Designing an antibody Fv against cytochrome b5 reductase 4

Target, the FAD-binding domain of human cytochrome b5 reductase 4: LYYRKCQLISKEDVTHDTRLFCLMLPPSTHLQVPIGQHVYLKLPITGTEIVKPYTPVSGSLLSEFKEPVLPNNKYIYFLIKIYPTGLFTPELDRLQIGDFVSVSSPEGNFKIS

Starting antibody: VH: QVQLVQSGAEVKKPGSSVKVSCKASGGSFSKKFVHWVRQAPGQGLEWMGGILAIFDYADYNQRFKGRVTITADESTSTAYMELSSLRSEDTAVYYCARGPDYDPRDDSLAYWGQGTLVTVSS VL: DIVMTQTPLSLSVTPGQPASISCRSSQSVLYSDGINQLHWYLQKPGQSPQLLIYFASKRASGVPDRFSGSGSGTDFTLKISRVEAEDVGVYYCMQNYEDPYTFGQGTKLEIK

Numbering runs sequentially along each chain. The target site includes a strand and loop from Asp13 to Asp17, a hydrophobic patch around Leu79 and Phe65 with Glu64 alongside, and Lys81 leading into a loop bearing Tyr83, Pro84 and Thr85. All structures and binding outcomes here are computed, not measured.

1. Would heavy-chain L109F with light-chain Q37R+K58E+E98I be a gain or a loss? Light-chain Gln37 rests against target His16, and Glu98 hydrogen-bonds to target Thr85; the other two make no steady contact. Result: A predicted loss. No reliable pose emerges, so the cause is unclear, and the starting design remains the current lead.

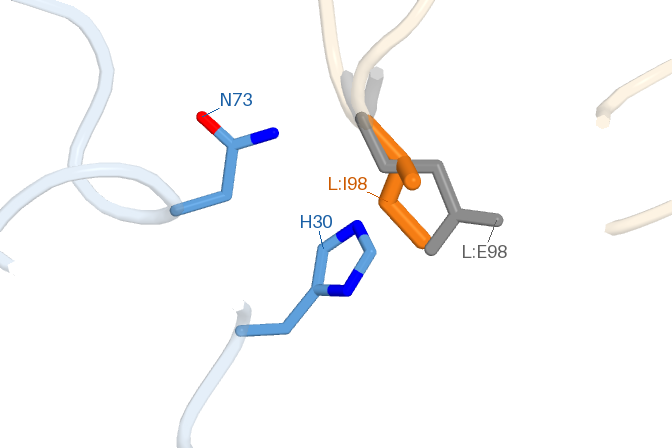
Light-chain E98I near target His30 and Asn73 (blue), old side chain gray and new orange, with the old binder overlaid on the new pose. Throughout, dashed lines are the polar contacts of just the one model drawn; a bond that most other predictions lack is treated as absent in the text.

2. Does heavy-chain P104F+R105Q+D107N with light-chain Y31M affect binding? All three heavy-chain residues contact target His16, Arg105 also pairs with target Asp13, and light-chain Tyr31 lies against target Asp17 and Pro84. Result: It seems to: predicted binding weakens. The pose is uncertain; disturbing several partners of one histidine may be too much.

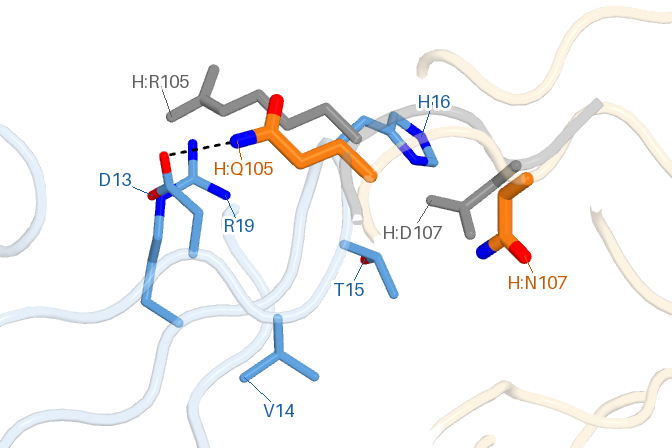
Heavy-chain R105Q+D107N with target Asp13, His16 and Arg19.

3. What does heavy-chain P104V do to binding? This CDR-H3 proline shares a backbone hydrogen bond with target His16. Result: It enhances predicted binding and gives a new lead. Valine only grazes target Asp13 through His16, so contacts don't explain the gain. Removing proline's rigid ring may let the loop settle better.

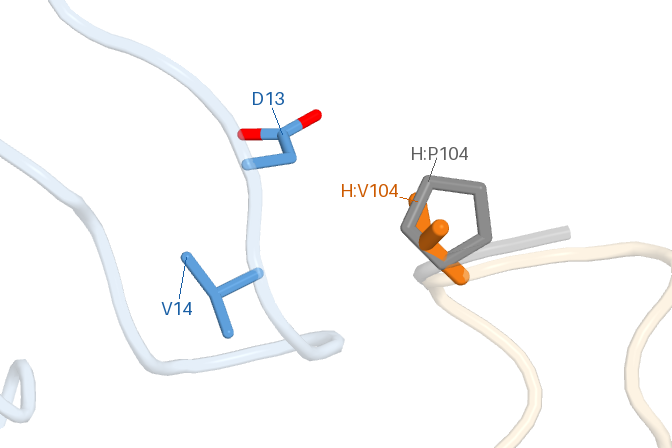
Heavy-chain P104V with target Asp13 and Val14.

4. Does heavy-chain S30R+Y57F+D103K with light-chain D99S disrupt association? Heavy-chain Tyr57 touches target Leu79, and light-chain Asp99 forms a salt bridge with target Lys81; the others lack steady contacts. Result: No, modelled association is promoted, and all four swaps carry forward. Heavy-chain Arg30 pairs with target Glu64 and Phe57 keeps the leucine contact, while Lys103 finds no partner and light-chain Ser99 makes only glancing contact. The added charge pair plausibly contributes.

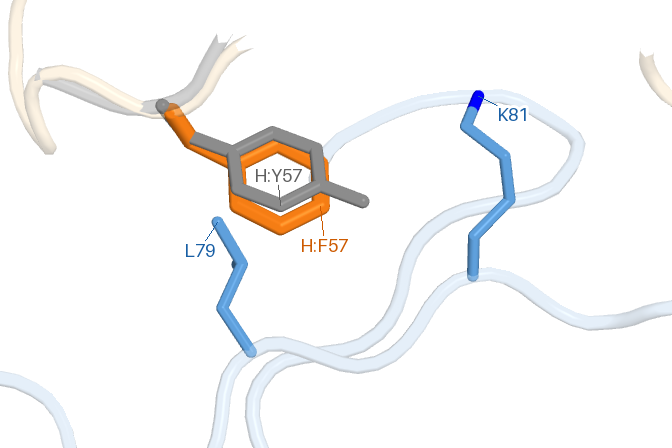
Heavy-chain Y57F with target Leu79 and Lys81.

5. Would light-chain S99D be a gain or a loss? This CDR-L3 serine brushes target Lys81 and Tyr83. Result: A computed loss. Aspartate restores the salt bridge to target Lys81 but sits near target Asp17, and heavy-chain Lys31 loses its bridge to target Glu64. Repulsion between the neighbouring acids may outweigh the recovered attraction.

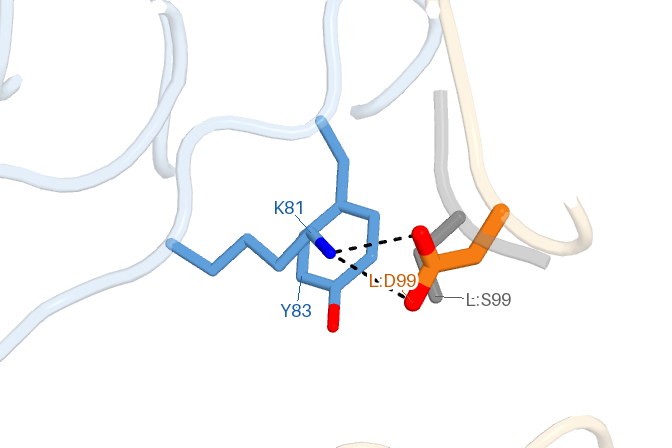
Light-chain S99D with target Lys81 and Tyr83.

6. Does light-chain S32K affect binding? This CDR-L1 serine has no steady partner. Result: It doesn't appear to in the prediction, so the current lead stays. Lysine pairs with target Asp93 but approaches target Arg94, while heavy-chain Asp107 loses its hydrogen bonds to target His16. These effects may cancel.

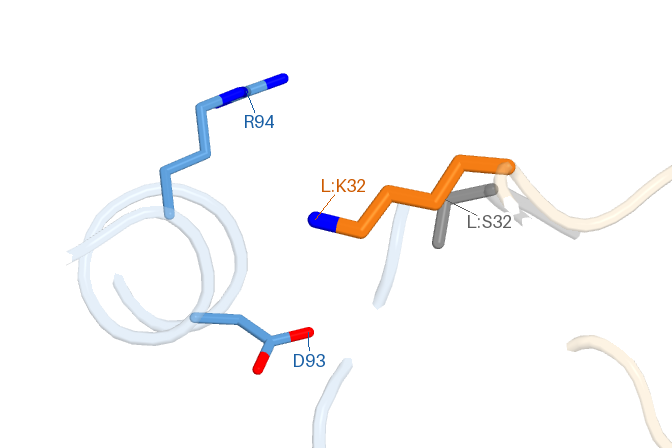
Light-chain S32K with target Asp93 and Arg94.

7. What does heavy-chain R105E+D106N with light-chain S32K+D33N do? Only heavy-chain Arg105 has steady contacts, touching target His16 and pairing with target Asp13 close to target Arg19. Result: It slightly enhances predicted binding, and this candidate takes the lead. Heavy-chain Glu105 hardly reaches the target, but Val104 gains a backbone hydrogen bond with target His16. Light-chain Lys32 pairs with target Asp93, and neither asparagine engages. Less repulsion from target Arg19 might help, although the new lysine also lies near it.

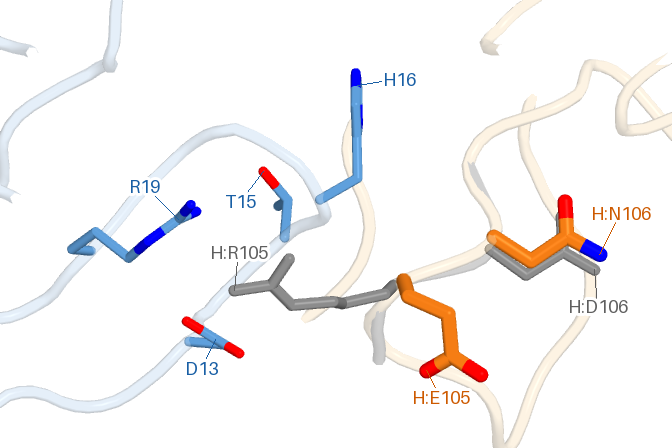
Heavy-chain R105E+D106N with target Asp13, His16 and Arg19.

8. Does heavy-chain E105Q with light-chain Q27Y disrupt association? The old residues just skim target His16 and Thr85, respectively. Result: No, association is predicted to improve, and both swaps are kept. Heavy-chain Gln105 hydrogen-bonds to target Asp13, and light-chain Tyr27 leans on target Thr85. A neutral amide should suit an acidic neighbour better than glutamate does, though either swap could be responsible.

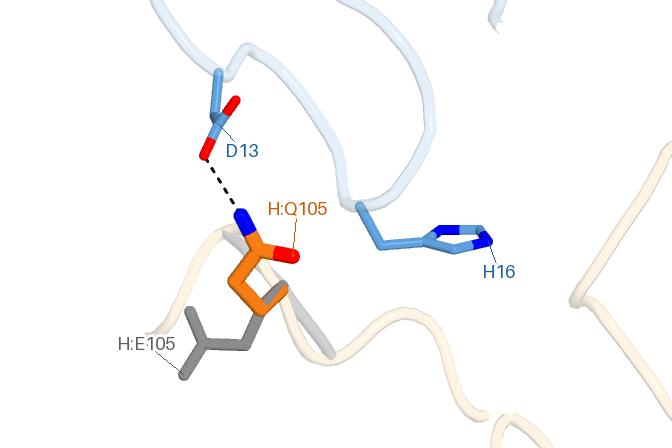
Heavy-chain E105Q with target Asp13 and His16.

9. Would heavy-chain V104K be a gain or a loss? Valine sits against target Val14 and shares a backbone hydrogen bond with target His16. Result: Neither one, as modelled, so valine stays. Lysine keeps that bond and engages target Asp13, but heavy-chain Gln105 loses its own bond there, suggesting an even trade.

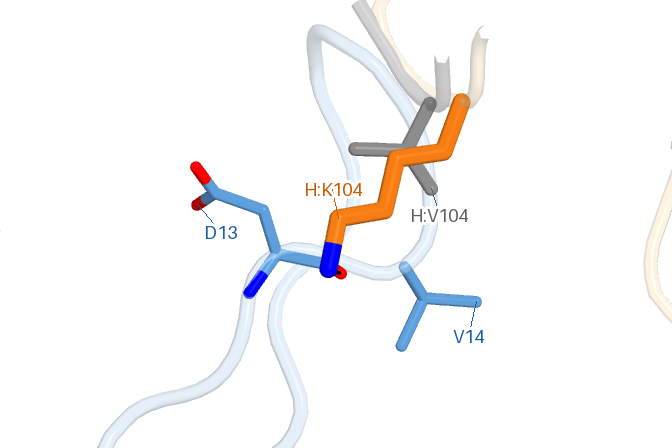
Heavy-chain V104K with target Asp13 and Val14.

10. Does heavy-chain F57Y+V104K+S108T with light-chain S99E affect binding? Heavy-chain Phe57 contacts target Leu79 and Lys81, Val104 meets target Val14 and His16, and Ser108 has no steady partner; light-chain Ser99 grazes target Lys81 and Tyr83. Result: It seems to: predicted binding weakens sharply. No dependable pose is found. Glutamate may repeat aspartate's trouble at light-chain position 99, but this candidate cannot isolate that.

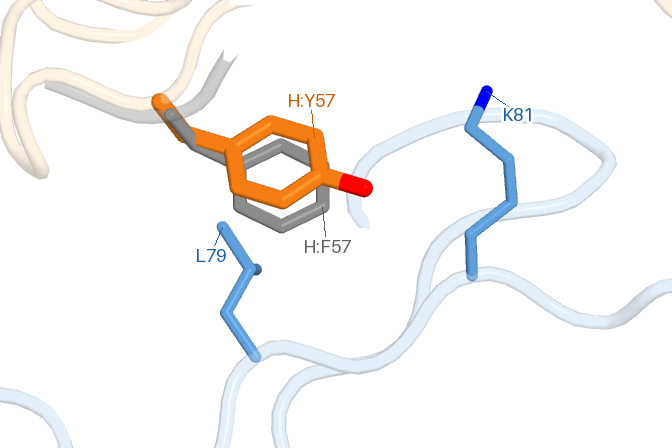
Heavy-chain F57Y with target Leu79 and Lys81.

11. What does heavy-chain F57Y+V104P+L109F with light-chain S99D do? Heavy-chain Leu109 makes no steady contact, and the other three start with the contacts just described. Result: It greatly impairs computed binding. Heavy-chain Tyr57 no longer packs against target Lys81, nor Pro104 against target Val14. Light-chain Asp99 bonds to target Lys81 and Tyr83, again near target Asp17. The proline and aspartate each fare worse in single-swap comparisons, so both probably contribute.

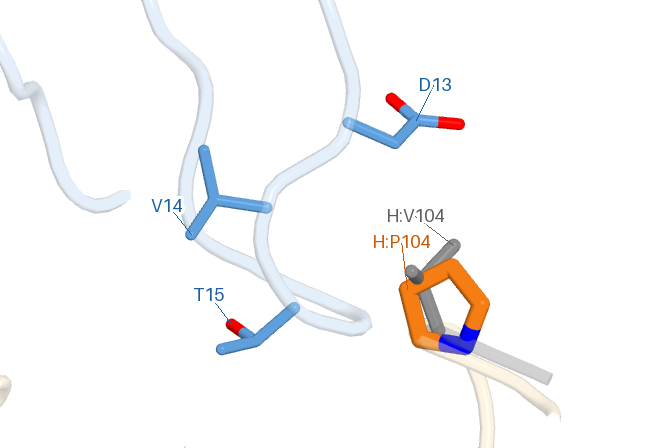
Heavy-chain V104P with target Asp13, Val14 and Thr15.

12. Does heavy-chain Q105Y with light-chain Y27Q+K32V+S99D disrupt association? Heavy-chain Gln105 bonds to target Asp13. Light-chain Tyr27 touches target Thr85, Lys32 now lacks a steady partner, and Ser99 brushes target Lys81 and Tyr83. Result: Yes, predicted association is severely disrupted. The pose is unresolved, but replacing two contacting residues while restoring the unfavorable aspartate may compound the cost.

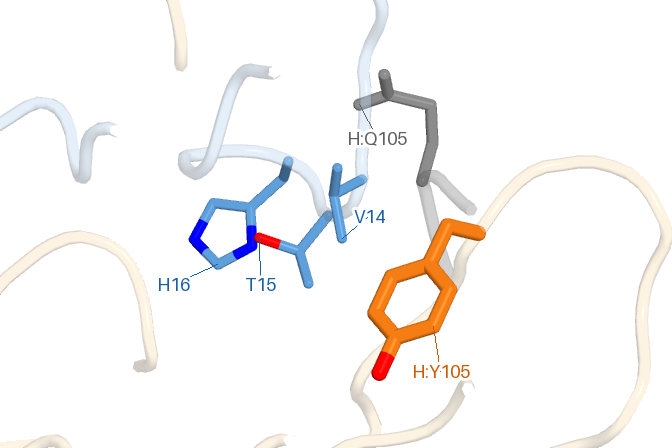
Heavy-chain Q105Y with target Val14, Thr15 and His16, the old binder overlaid on the new pose.

13. Would heavy-chain F57Y+V104K with light-chain E98L+S99T be a gain or a loss? Light-chain Glu98 lies along target Tyr83, Pro84 and Thr85, hydrogen-bonding to the threonine's backbone and side chain; the others start as in candidate 10. Result: A large predicted loss, with no trustworthy pose. Leucine's side chain cannot make those hydrogen bonds, which is one possible cause.

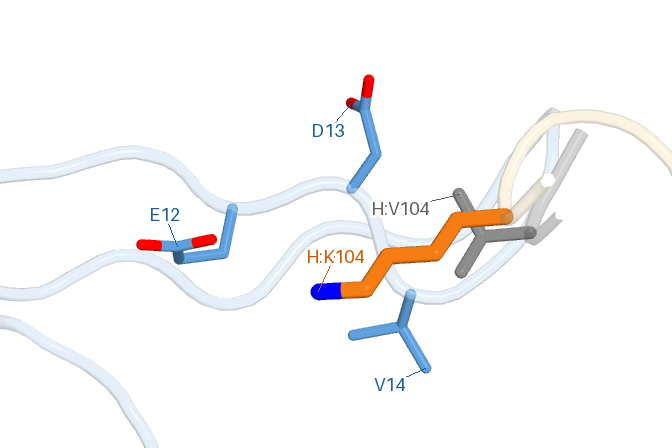
Heavy-chain V104K with target Glu12, Asp13 and Val14.

14. Does heavy-chain D59W affect binding? This CDR-H2 aspartate forms a salt bridge with target Lys81. Result: It seems to: modelled binding weakens. Tryptophan still touches the lysine but cannot balance its charge, and heavy-chain Arg30 loses its bridge to target Glu64. Bulk appears a poor substitute for charge here.

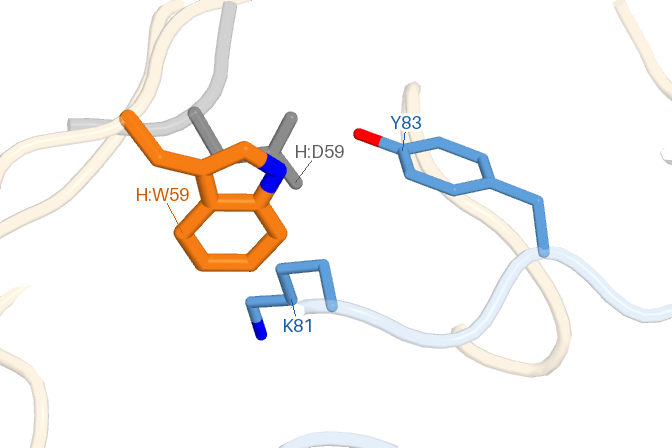
Heavy-chain D59W with target Lys81 and Tyr83.

15. What does heavy-chain L52M with light-chain Y31H do? The leucine skims target Val14, Thr15 and Leu79, and the tyrosine rests on target His16. Result: It leaves predicted binding about unchanged, and neither swap is kept. Heavy-chain Met52 settles against target Val14, and light-chain His31 adds a hydrogen bond to the backbone of target His16. Packing lost by heavy-chain Ile54 and Phe55 may offset these additions.

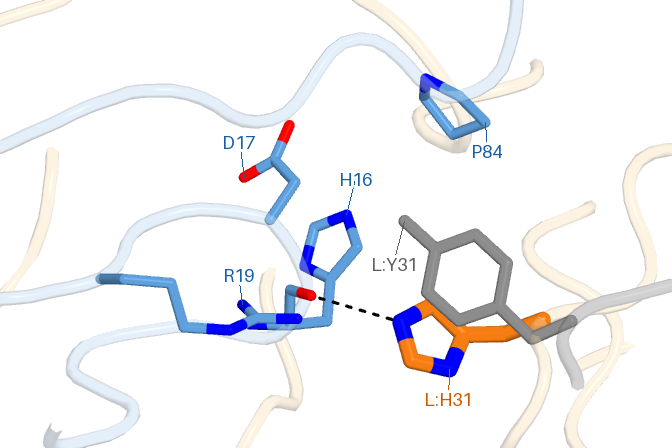
Light-chain Y31H with target His16, Asp17, Arg19 and Pro84.

16. Does heavy-chain F57Y+V104K+Q105Y with light-chain E98I disrupt association? In order, the old residues' partners include target Leu79, Val14, Asp13 and Thr85. Result: Yes, computed association is badly disrupted. No convincing pose emerges, so the cause stays open, though isoleucine, like leucine, lacks glutamate's hydrogen-bonding group.

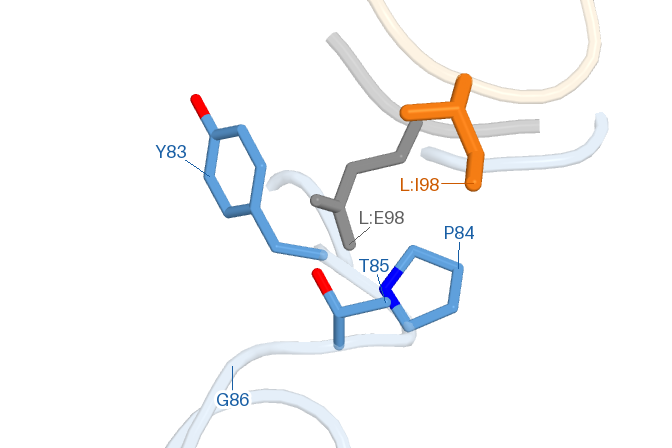
Light-chain E98I with target Tyr83, Pro84 and Thr85.

17. Would light-chain Y97V be a gain or a loss? This CDR-L3 tyrosine lies against target Pro84. Result: A predicted loss. Valine scarcely reaches target Ile82 and Pro84, suggesting that the proline is better covered by a broad aromatic ring.

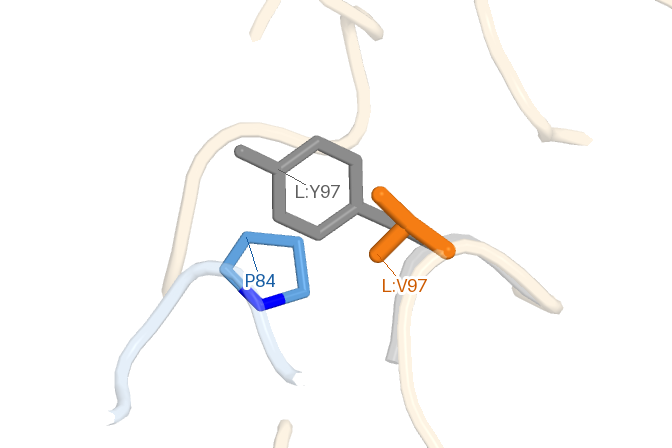
Light-chain Y97V with target Pro84.

18. Does heavy-chain F57Y+Q105S affect binding? The phenylalanine contacts target Leu79 and Lys81, and the glutamine bonds to target Asp13. Result: It seems to: predicted binding weakens. Tyrosine keeps only the leucine contact, and serine, probably too short to reach the aspartate, merely brushes target His16. Either change could explain the decline.

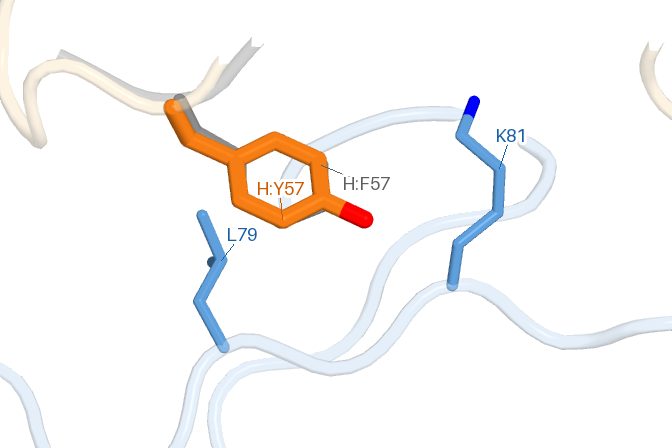
Heavy-chain F57Y with target Leu79 and Lys81.

The best design overall is candidate 8: VH: QVQLVQSGAEVKKPGSSVKVSCKASGGSFRKKFVHWVRQAPGQGLEWMGGILAIFDFADYNQRFKGRVTITADESTSTAYMELSSLRSEDTAVYYCARGPDYKVQNDSLAYWGQGTLVTVSS VL: DIVMTQTPLSLSVTPGQPASISCRSSYSVLYKNGINQLHWYLQKPGQSPQLLIYFASKRASGVPDRFSGSGSGTDFTLKISRVEAEDVGVYYCMQNYESPYTFGQGTKLEIK

It carries heavy-chain S30R+Y57F+D103K+P104V+R105Q+D106N and light-chain Q27Y+S32K+D33N+D99S. It is predicted to bind far better than the starting antibody, with moderate confidence in the modelled interface.

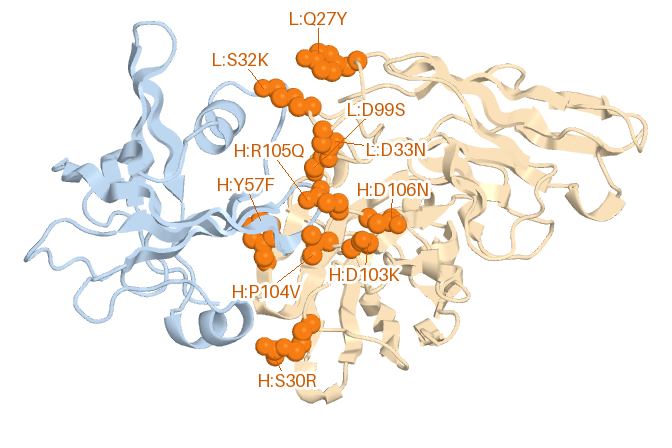
The final complex, target pale blue and binder pale orange, with side chains that differ from the start as orange spheres.

So what does this target want? The predictions favor hydrophobic side chains, heavy-chain Ile54, Phe55 and Phe57, over the target's Leu79 and Phe65 patch. Around it they favor complementary charges: heavy-chain Arg30 and Lys31 for target Glu64, and heavy-chain Asp59 for target Lys81.

Along target Asp13 to His16, they favor valine or lysine over proline at heavy-chain 104, and probably glutamine at 105, while light-chain Tyr31 and Asn96 hold the histidine. At target Pro84 and Thr85, they favor aromatic light-chain Tyr97, with Tyr27 packing and Glu98 hydrogen-bonding alongside.

The predictions argue against aspartate in place of the small, neutral light-chain Ser99, even though it makes a salt bridge, and against losing the acid at heavy-chain 59 or the ring at light-chain 97. Hydrophobic residues at light-chain 98 and a return to tyrosine at heavy-chain 57 are also suspect, though neither is tested alone.